# A helical minibinder against the Tol-pal protein YbgF

The target is the Tol-pal system protein YbgF from Hyphomicrobiales, possibly a single domain of it: MGPQVAALPSSGAPKDLFDLGSGQIQRQDYVAAEQTFRQFLTTYPSDRLVPEATYFLGESLFQRRDYKDAAENFLQVSTKYPNAPRAPEALLRLGQSLAALNEREAACATLGEVDRKYPRASSTVRQAVEREQKRAGC

The starting design is a minibinder of 92 residues: MRRRFDRRELRRIERLFRRRMRRAIRRARRRRRRRGERLDEESLRWLLVELMFAVKRELVEDAGFDDDAVWAAFRRFLRNDFPEFLRLLRRR

The two are predicted to dock like this:
């Protein structure tokens, strides 16, 4: 089977396309997930799920080690949708992406911003920030 | 890599990136003054990174420069210009 191609929803059901991408994430099919979430963002650019779809596009790129493009998507979540539920995770992932690109100074600045901007982020996020700061030598 | 950038073109993009950064910094400083904002050093460093991404986006999306070439300029700015431009951003 060649590259997986997401089917277009026939009834204008953004949730169906989003759920397809989510399933692809769950089975670690990040190539298909990237394609599906790009399609979602192109097809439904004003849908209420856009911030989460942008995050999952970033996550798919991150898992494929496309750290430059992952960083772009996580930044969009963090700056355009700063109050979205996944915004703290997106900012953490941006820092991780920059660290993977060996951009230590930018990574450290970004990771420090998570704590300042999201002081009530989950303990999981806060612990991950601390781990990544130590790993990057901040 | 699909494309190779000659050194002359890359240097042109790097100069443009620095010019756009100086402009972005001037705008950011004016906004901080108007709002009476005082940013600690860590917040200034994050702001500088955020401005760099904004300039990258402008050069690729609005000006049509090649994404990989602008990315190379972005990374070179981080390595060579960051301390100087942080100092400029720090000024009131």
């Amino acid at each position: 089977m060649g590259p997986q191609v997401a089917a277009l929803p026939s009834s204008g059901a953004p949730k169906d396309l989003f759920d397809l991408g989510s399933g692809q994430i769950q089975r670690q099919d990040y190539v298909a997930a990237e394609q599906t979430f790009r399609q979602f963002l192109t097809t439904y650019p004003s849908d209420r799920l856009v911030p989460e779809a942008t995050y999952f596009l970033g996550e798919s790129l991150f898992q494929r080690r496309d750290y430059k493009d992952a960083a772009e998507n996580f930044l969009q979540v963090s700056t355009k949708y700063p109050n979205a539920p996944r915004a703290p995770e997106a900012l953490l992932r941006l820092g991780q992406s920059l660290a993977a690109l060996n951009e230590r100074e930018a990574a450290c600045a970004t990771l420090g911003e998570v704590d300042r901007k999201y002081p009530r982020a989950s303990s999981t996020v806060r612990q991950a920030v601390e781990r990544e700061q130590k790993r990057a030598g901040c | 890599m699909r494309r190779r950038f000659d050194r002359r073109e890359l240097r042109r993009i790097e100069r443009l990136f620095r010019r756009r950064m100086r402009r972005a910094i001037r705008r950011a400083r004016r906004r901080r003054r108007r709002r009476g904002e005082r940013l600690d050093e860590e917040s200034l460093r994050w702001l500088l990174v955020e401005l760099m991404f904004a300039v990258k986006r402008e050069l690729v999306e609005d000006a049509g420069f090649d994404d990989d070439a602008v990315w190379a300029a972005f990374r070179r700015f981080l390595r060579n210009d960051f301390p100087e431009f942080l100092r400029l951003l720090r000024r009131r």

The site on the target is mostly helical. Leu75, Leu91, Leu94, Leu98 and Leu101, together with Ala106 and Ala109, supply nonpolar surface. Around them lie the charged side chains of Lys68, Glu72, Glu105, Glu113 and Arg116, with Glu103 in a loop.

The binder covers this site with its second and third helices. Helix 2 sets Trp46, Val49 and Phe53 against the nonpolar surface, while helix 3 runs from Asp67 and Asp68, beside the target's Lys68, to Phe82, beside the target's Glu105. Every structure here, and every gain, loss or tie, is computed rather than measured.

## The helix 3 face and the flanks of helix 2

What the Trp71Tyr variant does to predicted binding, relative to the starting design, is reduce it. Tryptophan at this helix 3 position rests against the target's Lys68 and Leu101, and tyrosine keeps the same partners. A polar hydroxyl may be awkward beside a leucine and the aliphatic stem of a lysine, but the contacts themselves do not explain the loss. Trp71 stays.

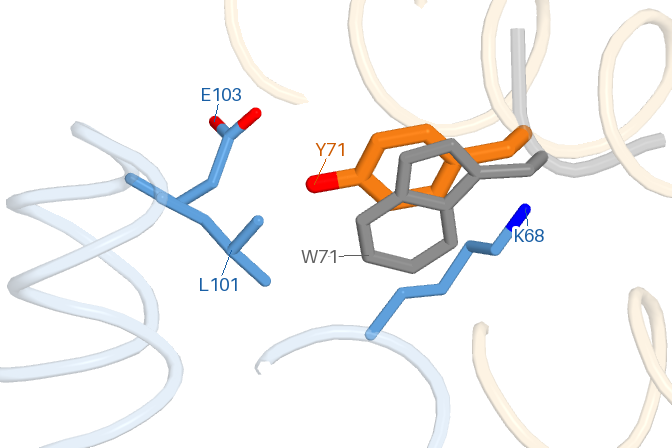
Trp71Tyr near the target's Lys68, Leu101 and Glu103, with the old side chain gray, the new one orange and target residues blue. In every panel, a dashed line is a polar contact in that particular model; the discussion ignores those that don't recur across predictions.

When it comes to Arg45Ala, in helix 2, modelled binding gets worse. The arginine only grazes the target's Glu105 and Ala109, whereas alanine settles against Ala109 and no longer reaches Glu105. The likely cost is the removal of a positive charge from an acidic neighborhood, so the arginine is kept.

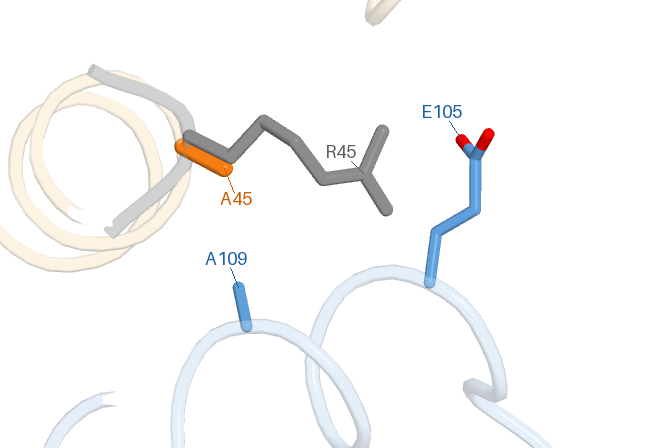
Arg45Ala with the target's Glu105 and Ala109.

Predicted binding by the variant combining Arg45Lys, Glu50Tyr, Leu78Asn and Phe82Lys trails far behind that of the running best, still the starting design. In helix 2, Lys45 just brushes the target's Ala109, and Tyr50 lies against the target's Thr79 as the glutamate does.

In helix 3, Asn78 trades leucine's packing against the target's Glu103 and Ala106 for a hydrogen bond to Glu103. Lys82 stays against the target's Glu105 and adds a salt bridge, while the binder's Arg75 loses its packing against Glu103. The new polar bonds may be poor payment for nonpolar cover, though no single substitution can be blamed. None is kept.

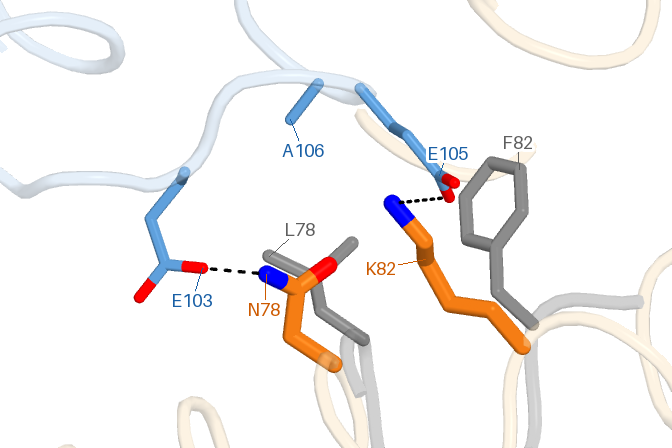
Leu78Asn and Phe82Lys with the target's Glu103, Glu105 and Ala106.

Together, Asp40Ser, Ser43Glu, Leu47Asp and Trp71Phe improve predicted binding. Ser43, in helix 2, hydrogen-bonds to the target's Arg116; glutamate instead lies along that arginine and forms a salt bridge with it. In the preceding binder loop, Ser40 gives up the aspartate's glancing contact with Arg116. Position 47 has no steady target contact as either residue.

Phe71 keeps the tryptophan's partners, the target's Lys68 and Leu101, with a ring that lacks tyrosine's hydroxyl. The new ion pair is an attractive explanation, but the credit belongs to the group. All four substitutions enter the running best.

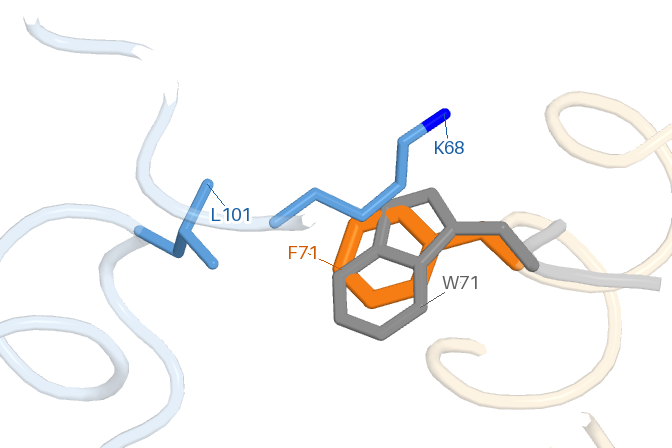
Trp71Phe with the target's Lys68 and Leu101.

With Phe82Lys alone, computed binding gets worse. Lysine replaces the ring's packing against the target's Glu105 with a salt bridge. However, the binder's Arg45, which pairs with Glu105 in the running best, loses that bridge. The lysine seems to take over an already satisfied partner at the price of an aromatic contact, and Phe82 is retained.

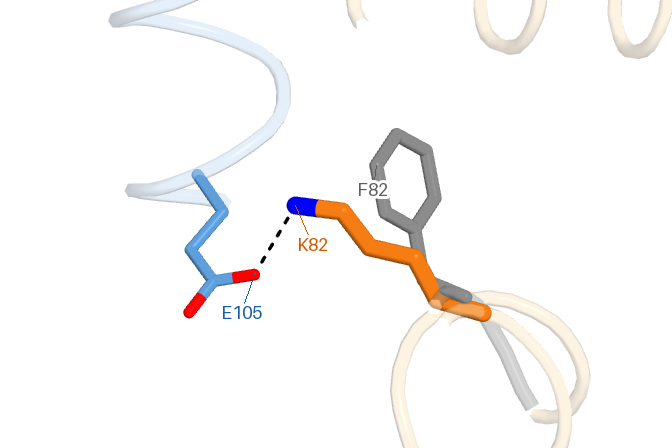
Phe82Lys with the target's Glu105.

Binding by the variant carrying Phe53Trp, Asp67Glu, Arg75Tyr and Phe82Lys is predicted to fall far short of the running best. It cannot be placed reliably on the target, so we can only read what it disturbs. The binder's Phe53 sits against the target's Glu72, Leu75, Leu94 and Leu98, where tryptophan would need more room. Binder Asp67 pairs with the target's Lys68, though close to the like charges of Asp69 and Glu72.

The binder's Arg75 forms a salt bridge with the target's Glu103 and a hydrogen bond to the backbone of Leu101, a combination tyrosine cannot reproduce. Phe82Lys is already unfavorable alone. The set is discarded.

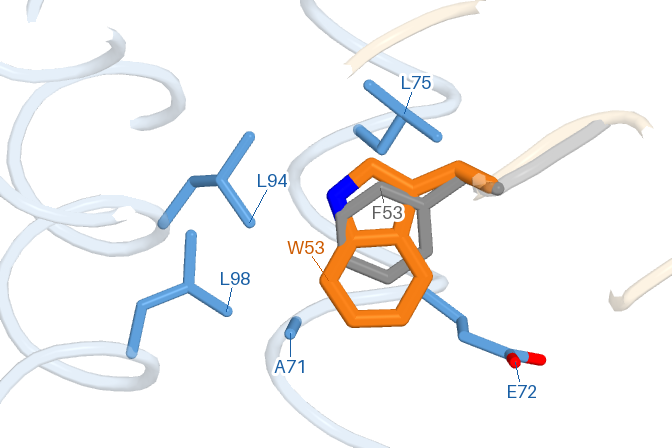
Phe53Trp, with the variant laid onto the earlier design's pose, near the target's Ala71, Glu72, Leu75, Leu94 and Leu98.

What Pro83Arg does to predicted binding is essentially nothing. Replacing a proline can regularize a helix, but neither residue at this helix 3 position makes steady contact with the target. The running best keeps its proline.

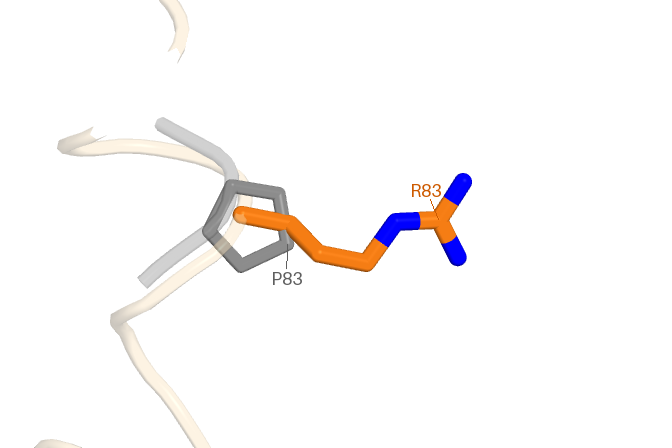
Pro83Arg, with no target residue close enough to be drawn.

## The middle of helix 2 and the surrounding charge pairs

Now, when it comes to Glu50Leu, modelled binding gets better. Glutamate presses against the target's Thr79, while leucine only skims Thr79 and Leu75, and the binder's Trp46 loses its own contact with Leu75. Extra packing is therefore not the evident cause. Removing a carboxylate from the edge of a nonpolar patch may help, as may leucine's liking for helices. Leu50 is carried forward.

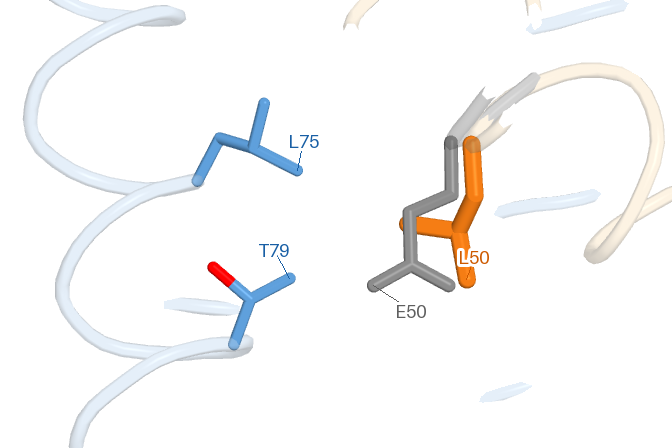
Glu50Leu with the target's Leu75 and Thr79.

Predicted binding by the Arg45His, Leu50Met, Asp68Gln and Arg75Gln variant lags far behind that of the running best, and its position on the target is uncertain. Methionine is a mild change at a lightly engaged position. The other substitutions remove the charges through which binder Arg45, Asp68 and Arg75 pair with target Glu105, Lys68 and Glu103, respectively. Glutamine and histidine can hydrogen-bond, but probably cannot make up for that combined loss. The variant is dropped.

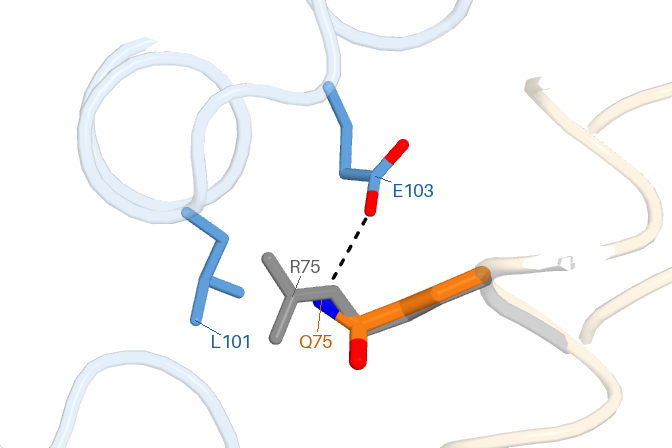
Arg75Gln with the target's Leu101 and Glu103.

The combination of Glu43Gln, Phe53Leu, Arg75Lys and Leu78Ala sharply reduces predicted binding, again leaving no dependable model of the complex. Each change is chemically modest, yet each alters an existing contact. Gln43 lacks the charge that pairs with the target's Arg116, and Leu53 is smaller than the ring lying against the target's Leu75.

Binder Lys75 keeps its charge but lacks the guanidinium that lets arginine engage both the target's Glu103 and the Leu101 backbone. Ala78 offers less cover to the target's Glu103 and Ala106. These effects cannot be separated, and none of the substitutions is kept.

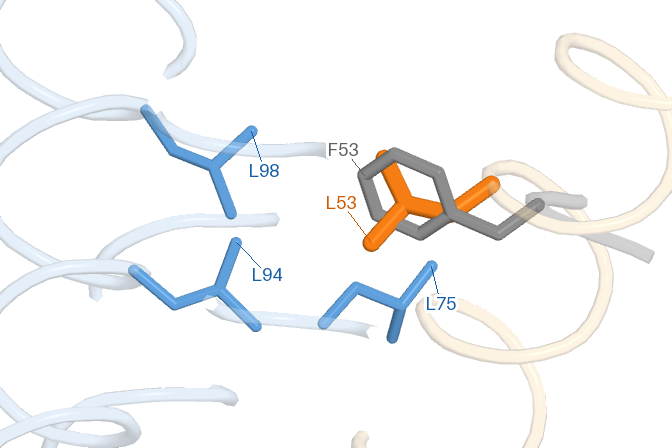
Phe53Leu with the target's Leu75, Leu94 and Leu98.

With Val49Ile, computed binding stays about where it is. Both β-branched side chains sit against the target's Ala106 from helix 2, and the extra carbon finds no new partner. The position appears to have a little room to spare, and valine remains.

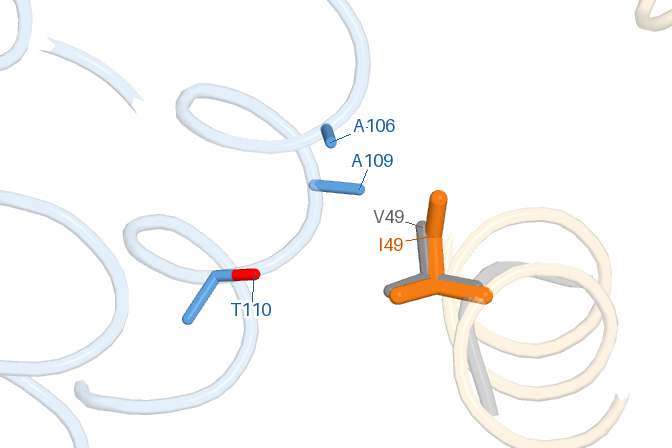
Val49Ile with the target's Ala106, Ala109 and Thr110.

Binding by the Arg45Glu, Leu50Ile, Lys56Gln and Phe71Met variant is expected to be far weaker than that of the running best. No trustworthy arrangement emerges. Glu45 would face the target's Glu105 with a like charge where arginine makes a salt bridge, and Gln56 removes the helix 2 charge paired with the target's Glu72. Met71 puts a flexible chain in place of the ring against the target's Lys68 and Leu101, while Ile50 reshapes a marginal contact. The charge reversal is a natural suspect, but is not isolated. The set is left behind.

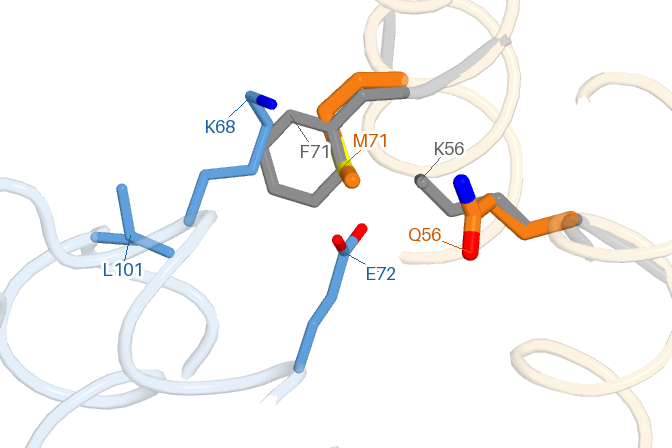
Phe71Met and Lys56Gln, with the variant laid onto the earlier design's pose, near the target's Lys68, Glu72 and Leu101.

What Leu50Phe, Phe53Leu, Lys56Val and Asp67Asn jointly do to predicted binding is reduce it severely, to the point that the binder has no well-defined placement. The first two move the aromatic ring one helical turn, from position 53 against the target's Leu75 to a position that only grazes Leu75 and Thr79. The others remove salt bridges to the target's Glu72 and Lys68. Asn67 should also relieve repulsion from the target's Asp69 and Glu72, but any such benefit does not rescue the group. The running best is unchanged.

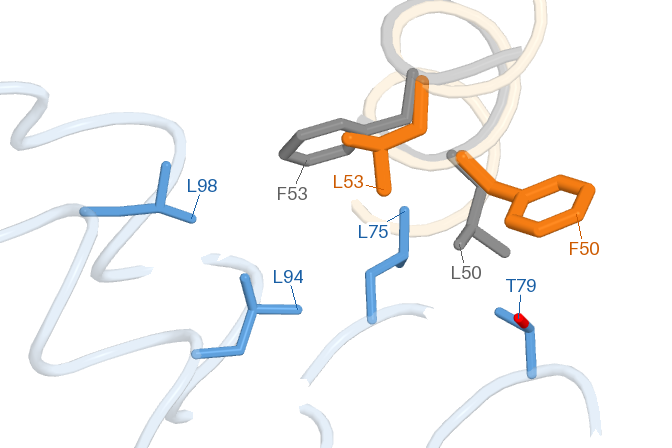
Phe53Leu and Leu50Phe, with the variant laid onto the earlier design's pose, near the target's Leu75, Thr79, Leu94 and Leu98.

As for Met52Ala, modelled binding gets better. Neither side chain at this helix 2 position touches the target steadily, so the contacts offer no explanation. Alanine favors helices and might let the binder's own helices settle differently, but that is conjecture. Ala52 joins the running best.

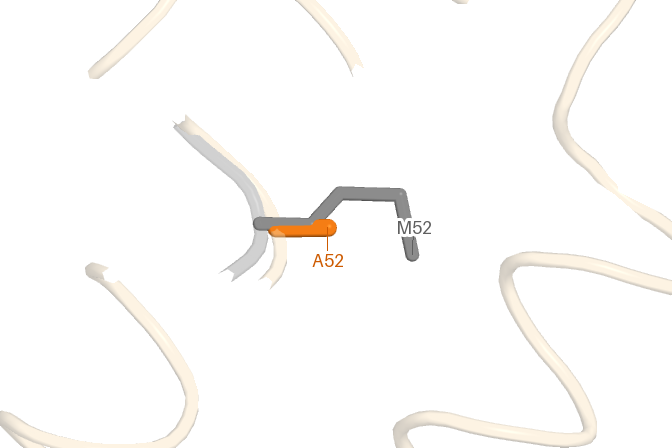
Met52Ala, with no target residue close enough to be drawn.

Predicted binding by the Glu43Ala, Arg45Tyr, Asp68Asn and Phe71Met variant falls far below that of the running best, with no reliable bound geometry. The first three substitutions neutralize the binder's partners for the target's Arg116, Glu105 and Lys68, and the last removes the ring beside the target's Lys68 and Leu101. Charge pairing would thus weaken at both ends of the site, a plausible reason for the loss. None is adopted.

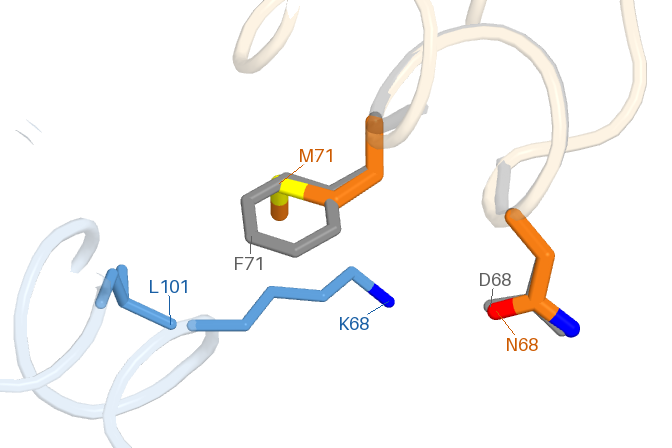
Phe71Met and Asp68Asn, with the variant laid onto the earlier design's pose, near the target's Lys68 and Leu101.

## The target's leucine patch

On its own, Phe53Leu greatly reduces predicted binding. In the running best, the phenylalanine spans the target's Leu75, Leu94 and Leu98, whereas leucine keeps only Leu75. Being hydrophobic is apparently not enough here, and the ring's reach and flat shape seem to matter. This substitution may also account for much of the loss in the earlier combinations containing it. Phe53 stays.

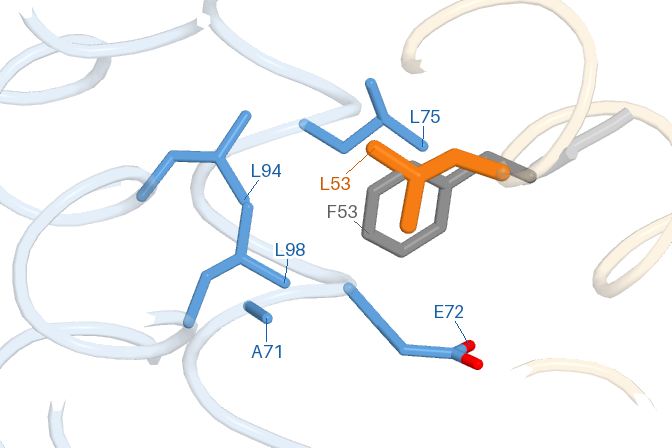
Phe53Leu with the target's Ala71, Glu72, Leu75, Leu94 and Leu98.

When it comes to Glu43Trp, Trp46His, Lys56Asn and Phe82Asn together, computed binding gets much worse, and the complex cannot be modelled with confidence. The binder's Trp46 lies against the target's Leu91, Leu94, Thr110 and Glu113, and also hydrogen-bonds to Glu113. Histidine could still donate a hydrogen bond, but offers far less nonpolar surface. The other changes remove salt bridges to the target's Arg116 and Glu72 and the ring against Glu105, so the share due to Trp46His is unknown. The variant is set aside.

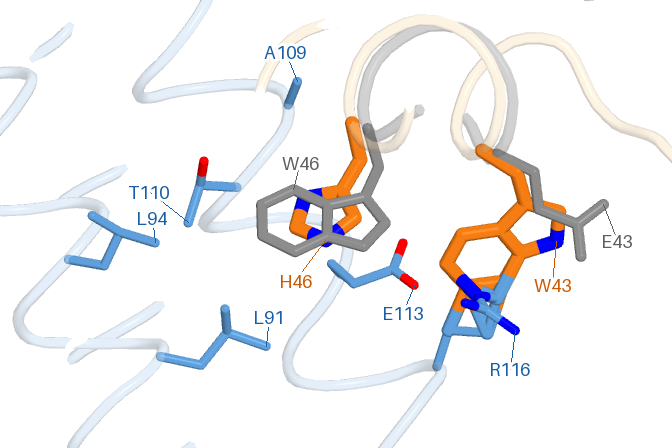
Trp46His and Glu43Trp with the target's Leu91, Leu94, Ala109, Thr110, Glu113 and Arg116.

Binding by the Phe53Asn variant is predicted to trail that of the running best. Like leucine, asparagine keeps the target's Leu75 and loses Leu94 and Leu98. Elsewhere, binder Phe71 comes against the target's Glu72, binder Arg79 gains a backbone hydrogen bond with the target's Glu103, and binder Asp67 comes near the like charge of Glu72.

The loss is smaller than with leucine, which hydrophobicity alone would not lead us to expect. The added contacts may compensate in part. Both results are consistent with a need to reach the target's Leu94 and Leu98, and phenylalanine is retained.

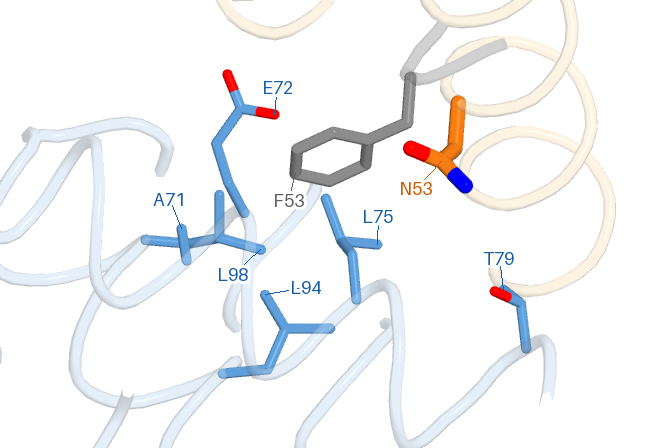
Phe53Asn with the target's Ala71, Glu72, Leu75, Thr79, Leu94 and Leu98.

## The whole interface

The best design overall carries Asp40Ser, Ser43Glu, Leu47Asp, Glu50Leu, Met52Ala and Trp71Phe. It is predicted to bind far better than the starting design, through a confidently modelled interface.

Its sequence is: MRRRFDRRELRRIERLFRRRMRRAIRRARRRRRRRGERLSEEELRWDLVLLAFAVKRELVEDAGFDDDAVFAAFRRFLRNDFPEFLRLLRRR

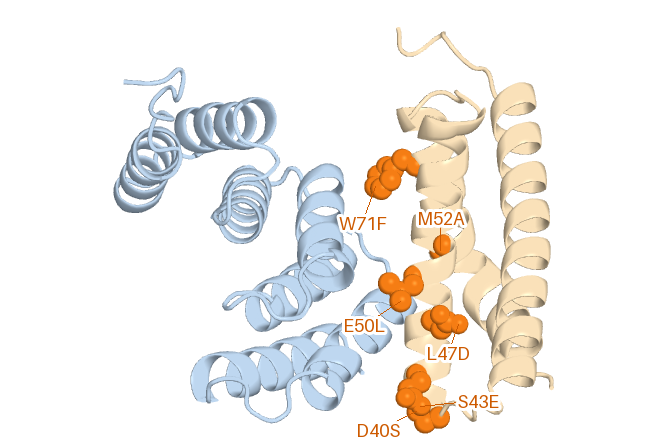
The whole final complex, with the target pale blue, the binder pale orange and side chains that differ from the start shown as orange spheres.

The predictions favor aromatic side chains on helix 2 over the target's leucines. Phe53, reaching the target's Leu75, Leu94 and Leu98, has the clearest support. Trp46 covers the target's Leu91 and Leu94 and bonds to Glu113, though it is never changed alone. Around them, the favored design is nonpolar: valine or isoleucine at 49 and leucine at 78 against the target's Ala106, phenylalanine at 71 against Leu101, and phenylalanine at 82 against Glu105. Leucine is preferred to glutamate at binder position 50, and alanine to methionine at 52.

At the rim, the predictions favor complementary charges, although most of that evidence comes from grouped substitutions. Binder Glu43 meets target Arg116, Arg45 meets target Glu105, and Lys56 and Arg57 meet target Glu72. Binder Asp67 and Asp68 meet target Lys68, while Arg75 and Arg79 meet target Glu103, with Arg75 also bonding to the backbone of the target's Leu101.

What the predictions argue against is shrinking the binder's Phe53, placing tyrosine at 71, trimming Arg45 to alanine, removing several rim charges at once, or trading the ring at 82 for a charge whose partner is already engaged.